# Reading an antibody interface on an Alloalcanivorax nucleotidyltransferase domain

The antibody in this design covers a mostly helical surface of a nucleotidyltransferase domain-containing protein from Alloalcanivorax. The patch mixes exposed hydrophobic side chains, including several leucines and a tryptophan, with threonines, aspartates and a lysine. All structures and outcomes here are computed, and none has been measured.

The target sequence: MGHDLDALVKLLRDTLTDLRAVFLFGSAADHSDGEDSDLDIALLGDRPLDPLLLWDLSSTLAGKAGRSVDLVDLRQASTVMKYQVVSKGRILWQADHAGDLFVSAAQREYWDWEIIRRPIIERIRETGSVYGR

The starting antibody Fv: VH: DVQLQESGPSLVKPSQTLSLTCSVTGDSINRNFWSWIRKFPGNRLEYMGYVYEKEGNQYNPSLKSRISITRDTSKNQYYLDLNSVTTEDTATYYCANIPLSYWGQGTLVTVSA VL: DIVLTQSPATLSVTPGNSVSLSCRASQSVSLLLHWYQQKSHESPRLLIKAADDLESGIPSRFSGSGSGTDFTLSINSVETEDFGMYFCQQSLNGPLTFGGGTKLEIK

Structure prediction before any mutation:
Amino acid sequence: MGHDLDALVKLLRDTLTDLRAVFLFGSAADHSDGEDSDLDIALLGDRPLDPLLLWDLSSTLAGKAGRSVDLVDLRQASTVMKYQVVSKGRILWQADHAGDLFVSAAQREYWDWEIIRRPIIERIRETGSVYGR
Amino acid sequence: DVQLQESGPSLVKPSQTLSLTCSVTGDSINRNFWSWIRKFPGNRLEYMGYVYEKEGNQYNPSLKSRISITRDTSKNQYYLDLNSVTTEDTATYYCANIPLSYWGQGTLVTVSA
Amino acid sequence: DIVLTQSPATLSVTPGNSVSLSCRASQSVSLLLHWYQQKSHESPRLLIKAADDLESGIPSRFSGSGSGTDFTLSINSVETEDFGMYFCQQSLNGPLTFGGGTKLEIK
């Protein structure tokens, strides 16, 4: 939202030639943000992004948007963070189906991580509908 | 409010290690990026590298394995070590935050036999 | 490395006139091009970030424009305190690089 989200996405695409998808997440994505809260944007590229470049881009975007911008590199994000972005966020832009494929992969990775972490009995009780369940 | 100040020797002999200190007040060096830049005679500026709070330094490849940038958060200082200097390393050395808004006043280091 | 070429190398101007300084990048840097002023015996001072974003406390007679490979710093009605060196700097690719500078001097 913020009606310059398209302009921010255009700047990101013009700057990052390996960019495959852009997500909005956090309070702005679920429409619970305050009027001048941070914009949380996640980036998916072919390769991990340099931390300094991410910082400089976030500062540049903030200047253009008039509000704070946080950038997350999905190539370097934790399984939990990736899941939060894909489950509570939305795609602002993607090349081909790269964002959609990433959503599927992140959801699958999170489910595998959950199974390993939980005791077997607890998982069966909470996924008792696993047979279609 | 943020102030940076370089300190260290003004004269270093060839083949020695140039060691400089940047003292920071008004902000904590355990956050963000902190860098070293040098200005050669003739007004050419060269970015040397940075130290980053979480892990990771980035160095200008032109300095290869000669450079090390480290920090001491208890003293709120960060450091430049440049090994095996030659007369071509004679320059004014600056410390600066990123996005290069606050710079130290600079310290001239001459490398001479 | 991204090479930034500044022109002219020296620009002589009478106070009150306007000038434009050029910075050309060897490849696109998008909007990640910044301008600095350095007067004699002083540290560089950030004037403009991200091509056209005037830094707080910088007089409005300074402005920037451009994107990609071609950038311009403009000074409308040059004042005597404006004389000195001007550098552009890119932050898209490591290592960060600076242009060779333009010296603005009194005519």

Numbering runs sequentially along each chain, and antibody residues are always marked heavy or light. Each variant makes one change to the working design, the best one so far, and is compared with it.

## The heavy CDR1 aromatic and light CDR1

What happens when heavy Phe33 goes to Ile? The calculation strongly disfavors it. In CDR1, the phenylalanine lies against target Pro51, Leu52 and Trp55, a hydrophobic cluster well suited to a flat ring. With isoleucine, the antibody cannot be placed on the target with confidence, so there are no new contacts to interpret.

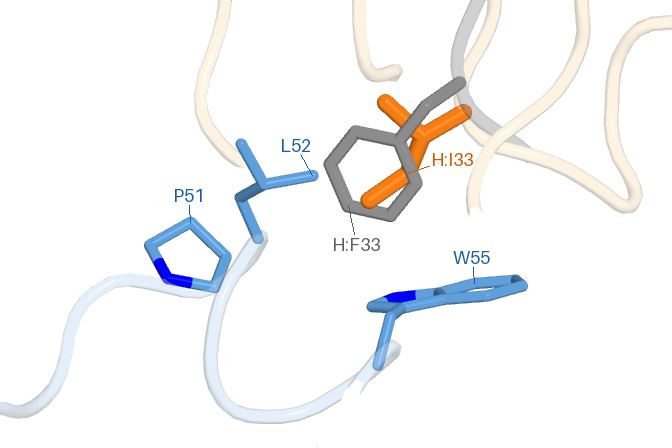
Heavy Phe33 to Ile beside target Pro51, Leu52 and Trp55, with the old side chain in gray, the new one in orange and the target residues in blue. Dashes in these pictures mark polar contacts in a single prediction; only those that persist from model to model count as bonds in the text.

How does light Leu31 to Val fare? It is favored, and joins the working design. The shorter CDR1 side chain keeps leucine's contact with target Leu11, while light Asp53 gains a salt bridge to target Lys64. That charge pair may contribute, though the contacts do not show how the change brings it about.

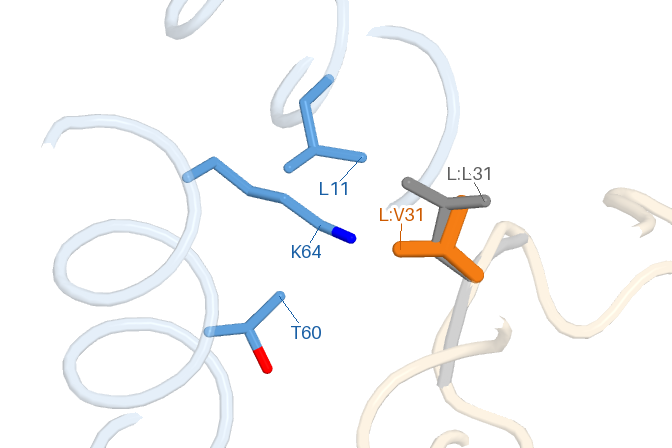
Light Leu31 to Val, with target Leu11, Thr60 and Lys64.

Next door, what about light Ser30 to Arg? This variant is heavily disfavored. Serine sits against target Thr15 and hydrogen bonds to it, whereas arginine yields no reliable model of the complex. A long, charged side chain may be unable to reproduce such a close polar contact.

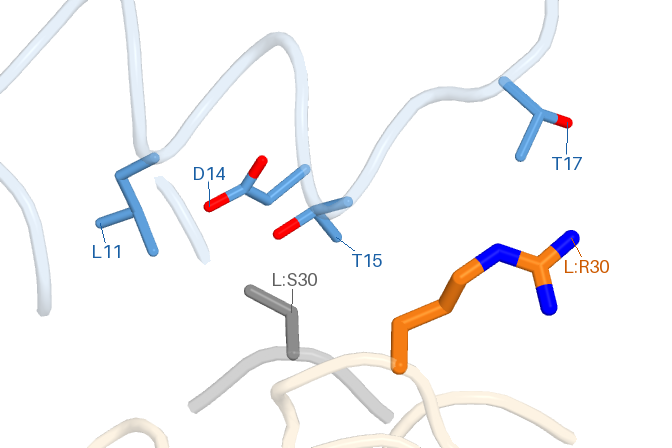
Light Ser30 to Arg, with target Leu11, Asp14, Thr15 and Thr17.

## The CDR3 loops and the target's hydrophobic cluster

What does heavy Ile98 to Ala do? The calculation favors it, and it is carried forward. Isoleucine in CDR3 touches target Leu52 and Trp55, while alanine reaches only Trp55. Heavy Tyr50 also recovers a hydrogen bond to target Asp50 seen in the starting design. Less bulk may let the surrounding residues settle more comfortably.

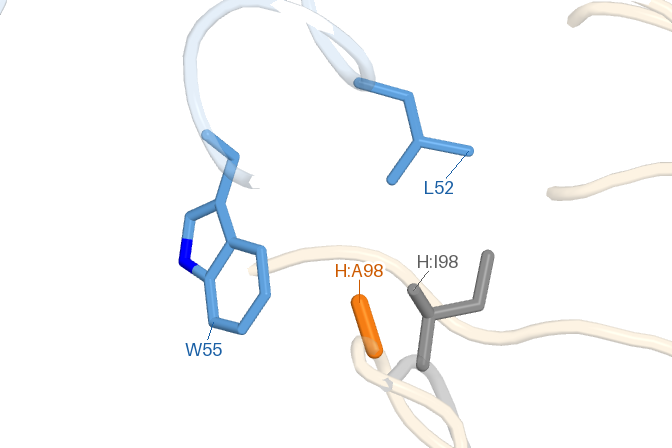
Heavy Ile98 to Ala, with target Leu52 and Trp55.

And light Leu92 to Phe? It is disfavored by a wide margin. The CDR3 leucine rests on target Leu53, but the ring lies against target Thr15 instead. Giving up a well-matched hydrophobic partner for a more polar one is the likely cost.

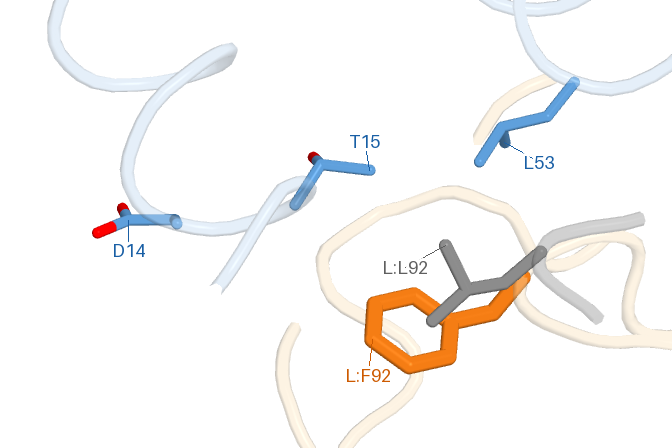
Light Leu92 to Phe, with target Asp14, Thr15 and Leu53.

Back in heavy CDR1, how does Phe33 to Val compare? It comes out about even, so phenylalanine stays. Valine holds target Pro51 and Leu52 but misses Trp55. Heavy Asn32 now touches Trp55, heavy Tyr47 meets target Leu52, and heavy Tyr50 leans on target Asp50. Meanwhile, heavy Pro99 loses Trp55 and light Val31 loses target Leu11.

These shifts may offset one another. They do not explain why valine is tolerated when the similar isoleucine is not, though isoleucine was tried on an earlier working design.

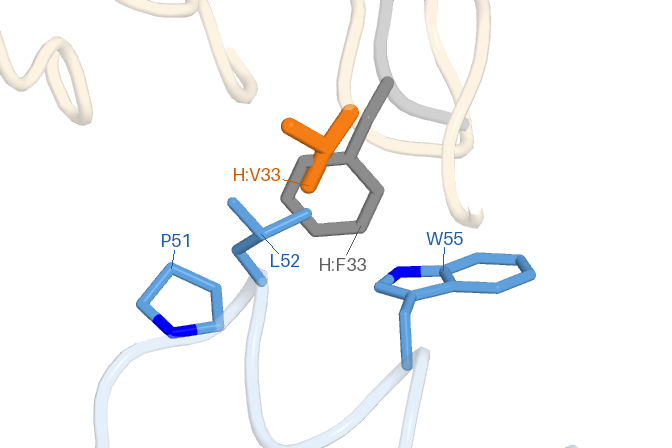
Heavy Phe33 to Val, with target Pro51, Leu52 and Trp55.

What if heavy Phe33 goes to Tyr? The calculation disfavors this one. The ring still meets target Pro51, Leu52 and Trp55, but heavy Tyr50 loses its hydrogen bond to target Asp50, and heavy Tyr52 leaves Pro51. The added hydroxyl may displace these CDR2 neighbors.

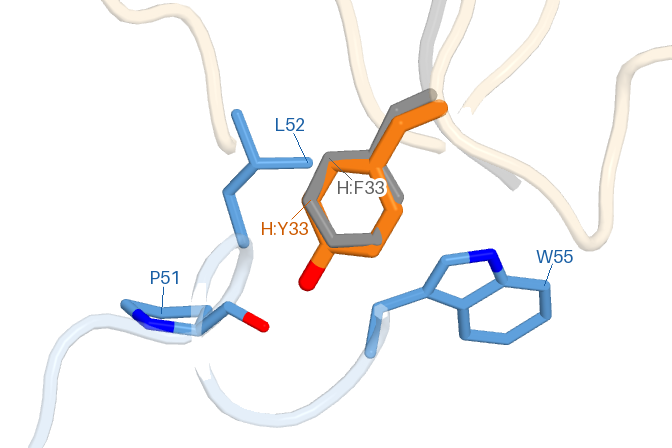
Heavy Phe33 to Tyr, with target Pro51, Leu52 and Trp55.

Does light Gly94 to Thr make a difference? Hardly any, and the change is not kept. This CDR3 glycine has no consistent contact with the target, and threonine only grazes target Asp50, probably too lightly to matter.

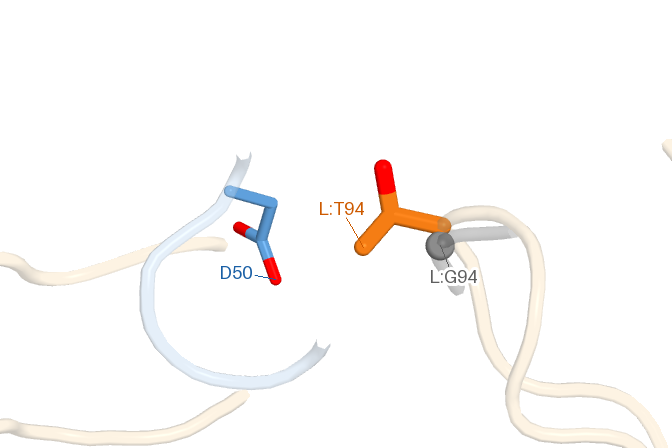
Light Gly94 to Thr, with target Asp50.

Where does heavy Pro99 to Gly lead? It is favored and becomes part of the working design. Proline packs against target Trp55, which glycine merely brushes. However, heavy Asn32 now rests on that tryptophan and hydrogen bonds to it, and light Asp53 packs against target Lys64, although the bond from heavy Tyr50 to target Asp50 goes. Removing the rigid proline ring may free CDR3 and let the neighboring loop approach.

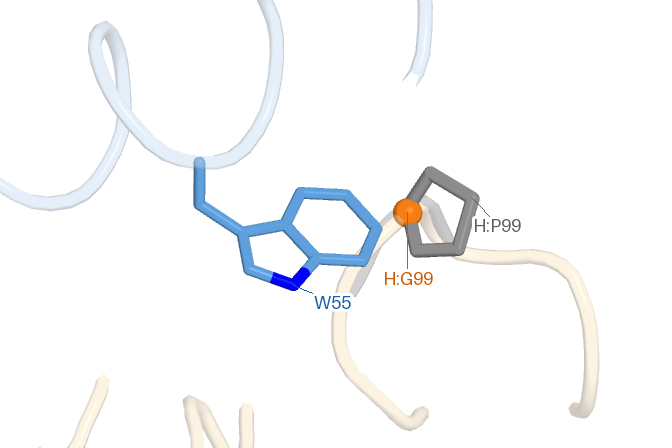
Heavy Pro99 to Gly, with target Trp55.

## Light CDR1 and CDR2 along the target helix

What follows from light Leu32 to His? The variant is strongly disfavored. Leucine in CDR1 covers target Leu57 and Thr60. Histidine keeps Thr60 but leaves Leu57, packing on target Thr15 and hydrogen bonding to it and to target Asp56. Light Leu92 also reaches Thr15, while light Ser30 loses its hold there entirely. The new polar bonds apparently cannot repay the lost hydrophobic contact and the displaced serine.

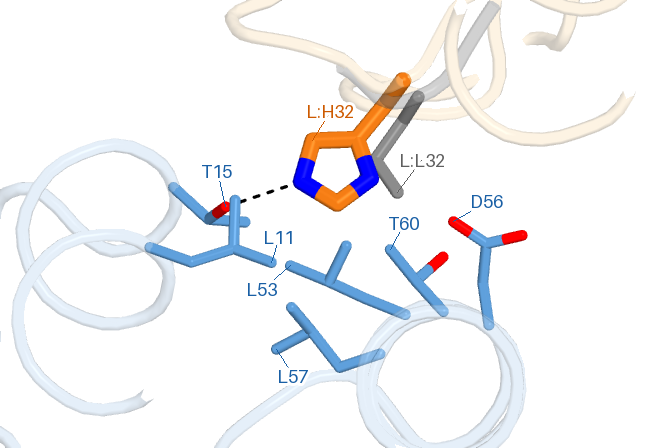
Light Leu32 to His, with target Leu11, Thr15, Leu53, Asp56, Leu57 and Thr60.

How is light Ala50 to Ile received? It, too, is sharply disfavored. The CDR2 alanine sits against target Thr60, and its backbone hydrogen bonds to target Lys64. Isoleucine keeps the packing but not the bond. Light Leu32 comes off Thr60, light Val31 off target Leu11, and heavy Asn32 stops packing on target Trp55. Heavy Tyr50 does regain its bond to target Asp50, but such scattered losses suggest that the bulk wedges the surfaces apart.

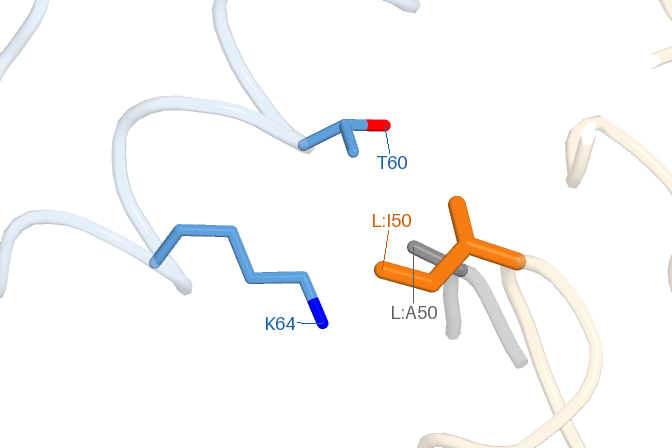
Light Ala50 to Ile, with target Thr60 and Lys64.

What comes of light Val31 to Phe? The calculation has no clear preference, so valine remains. The ring extends beyond target Leu11 to Leu57, Thr60, Leu61 and Lys64, and light Lys49 in the framework also meets Thr60. There is evidently room here, but the contacts do not explain why filling it brings no predicted gain.

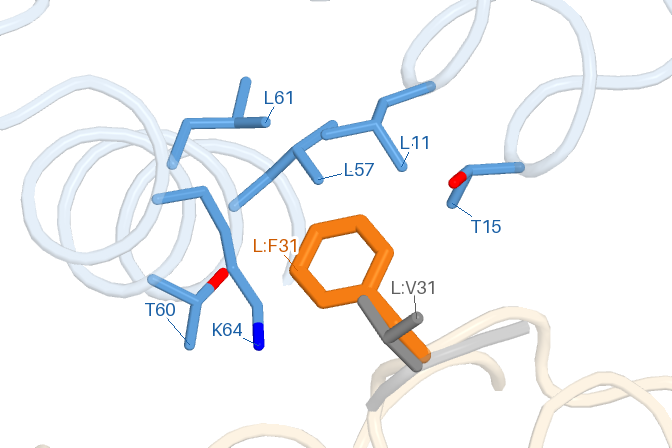
Light Val31 to Phe, with target Leu11, Thr15, Leu57, Thr60, Leu61 and Lys64.

## The CDR1 loops and heavy CDR2

Does heavy Asn32 to Leu shift the balance? The result is essentially level, and asparagine is retained. Leucine still packs on target Trp55 but cannot form asparagine's side-chain hydrogen bond. Either that bond is worth little, or a more hydrophobic contact makes up for it.

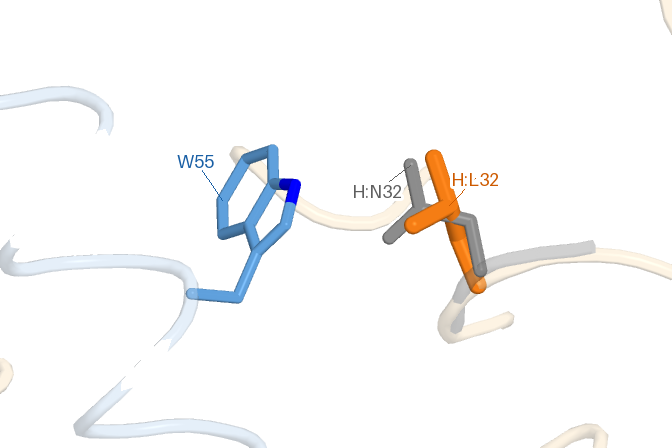
Heavy Asn32 to Leu, with target Trp55.

What about heavy Gln58 to Gly? It is neither favored nor disfavored, and is left out. The CDR2 glutamine only skims target Asp50, and glycine makes no lasting contact, suggesting that this edge position contributes little.

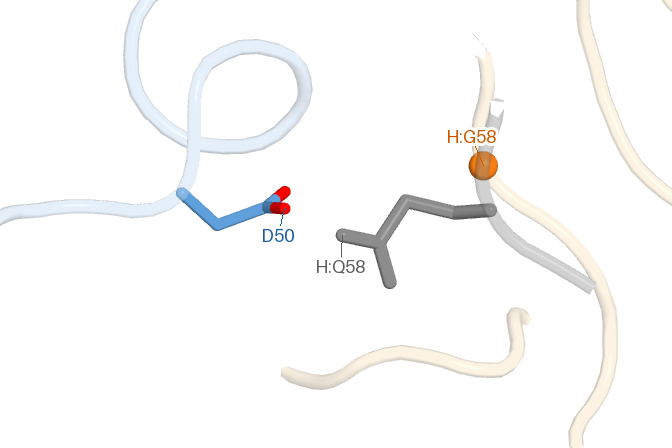
Heavy Gln58 to Gly, with target Asp50.

How does light Val31 to Ile compare? The two are about equal, and the working design is unchanged. Isoleucine adds target Thr60 to the Leu11 contact, but target Lys64 loses both its backbone hydrogen bond from light Ala50 and its packing with light Asp53. The gain and losses may cancel.

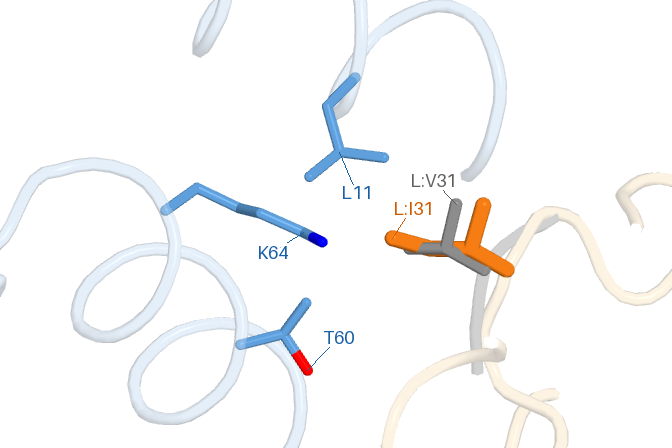
Light Val31 to Ile, with target Leu11, Thr60 and Lys64.

And heavy Phe33 to Trp? The calculation disfavors it. Tryptophan keeps target Pro51, Leu52 and Trp55, yet heavy Asn32 stops packing on Trp55, heavy Tyr52 on Pro51, and light Asp53 on target Lys64. As with tyrosine, a larger aromatic appears to hold its own partners at its neighbors' expense.

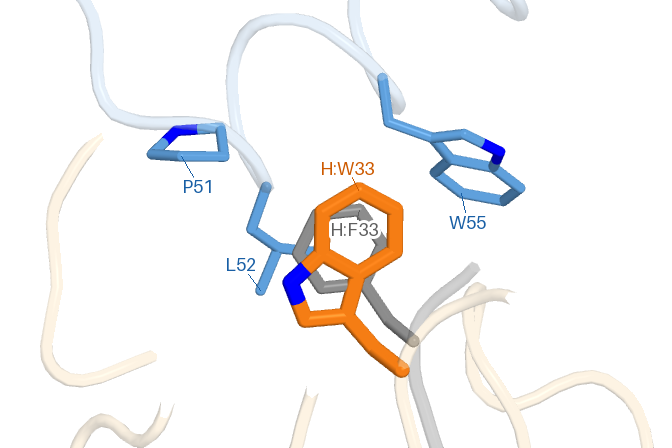
Heavy Phe33 to Trp, with target Pro51, Leu52 and Trp55.

## The whole interface

The best design carries light Leu31 to Val, heavy Ile98 to Ala and heavy Pro99 to Gly. The calculation strongly favors it over the start and models its interface with confidence.

Its sequence: VH: DVQLQESGPSLVKPSQTLSLTCSVTGDSINRNFWSWIRKFPGNRLEYMGYVYEKEGNQYNPSLKSRISITRDTSKNQYYLDLNSVTTEDTATYYCANAGLSYWGQGTLVTVSA VL: DIVLTQSPATLSVTPGNSVSLSCRASQSVSVLLHWYQQKSHESPRLLIKAADDLESGIPSRFSGSGSGTDFTLSINSVETEDFGMYFCQQSLNGPLTFGGGTKLEIK

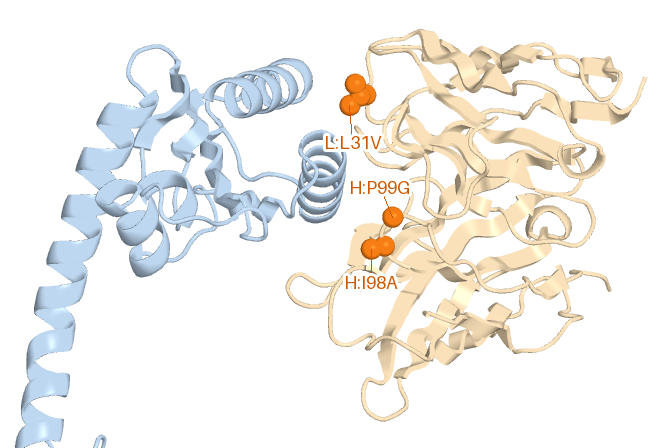
The final complex, with the target in pale blue, the antibody in pale orange and the changed side chains as orange spheres.

Around target Pro51, Leu52 and Trp55, the predictions favor phenylalanine at heavy 33, with valine about as good in the setting tested. Small residues suit heavy 98 and 99, while heavy 32 can meet Trp55 with asparagine or leucine. Heavy Tyr50, heavy Tyr52 and light Leu96 complete the modelled cover, though they were never varied.

On the light chain, the predictions favor leucine at 92 for target Leu53, leucine at 32 for target Leu57 and Thr60, serine at 30 for target Thr15, and a compact alanine at 50. Light 31, facing target Leu11, accepts valine, isoleucine or phenylalanine. The untested polar anchors are light Asp52 and Asp53 on target Lys64, light Ser91 on target Asp56, and light Lys49 on target Ser59.

By these calculations, the things to avoid are isoleucine or larger aromatics at heavy 33, arginine at light 30, histidine at light 32, and added bulk at light 50 or 92. Every retained change makes a side chain smaller, and the predictions suggest judging a residue by how its neighbors fit as well as by what it touches.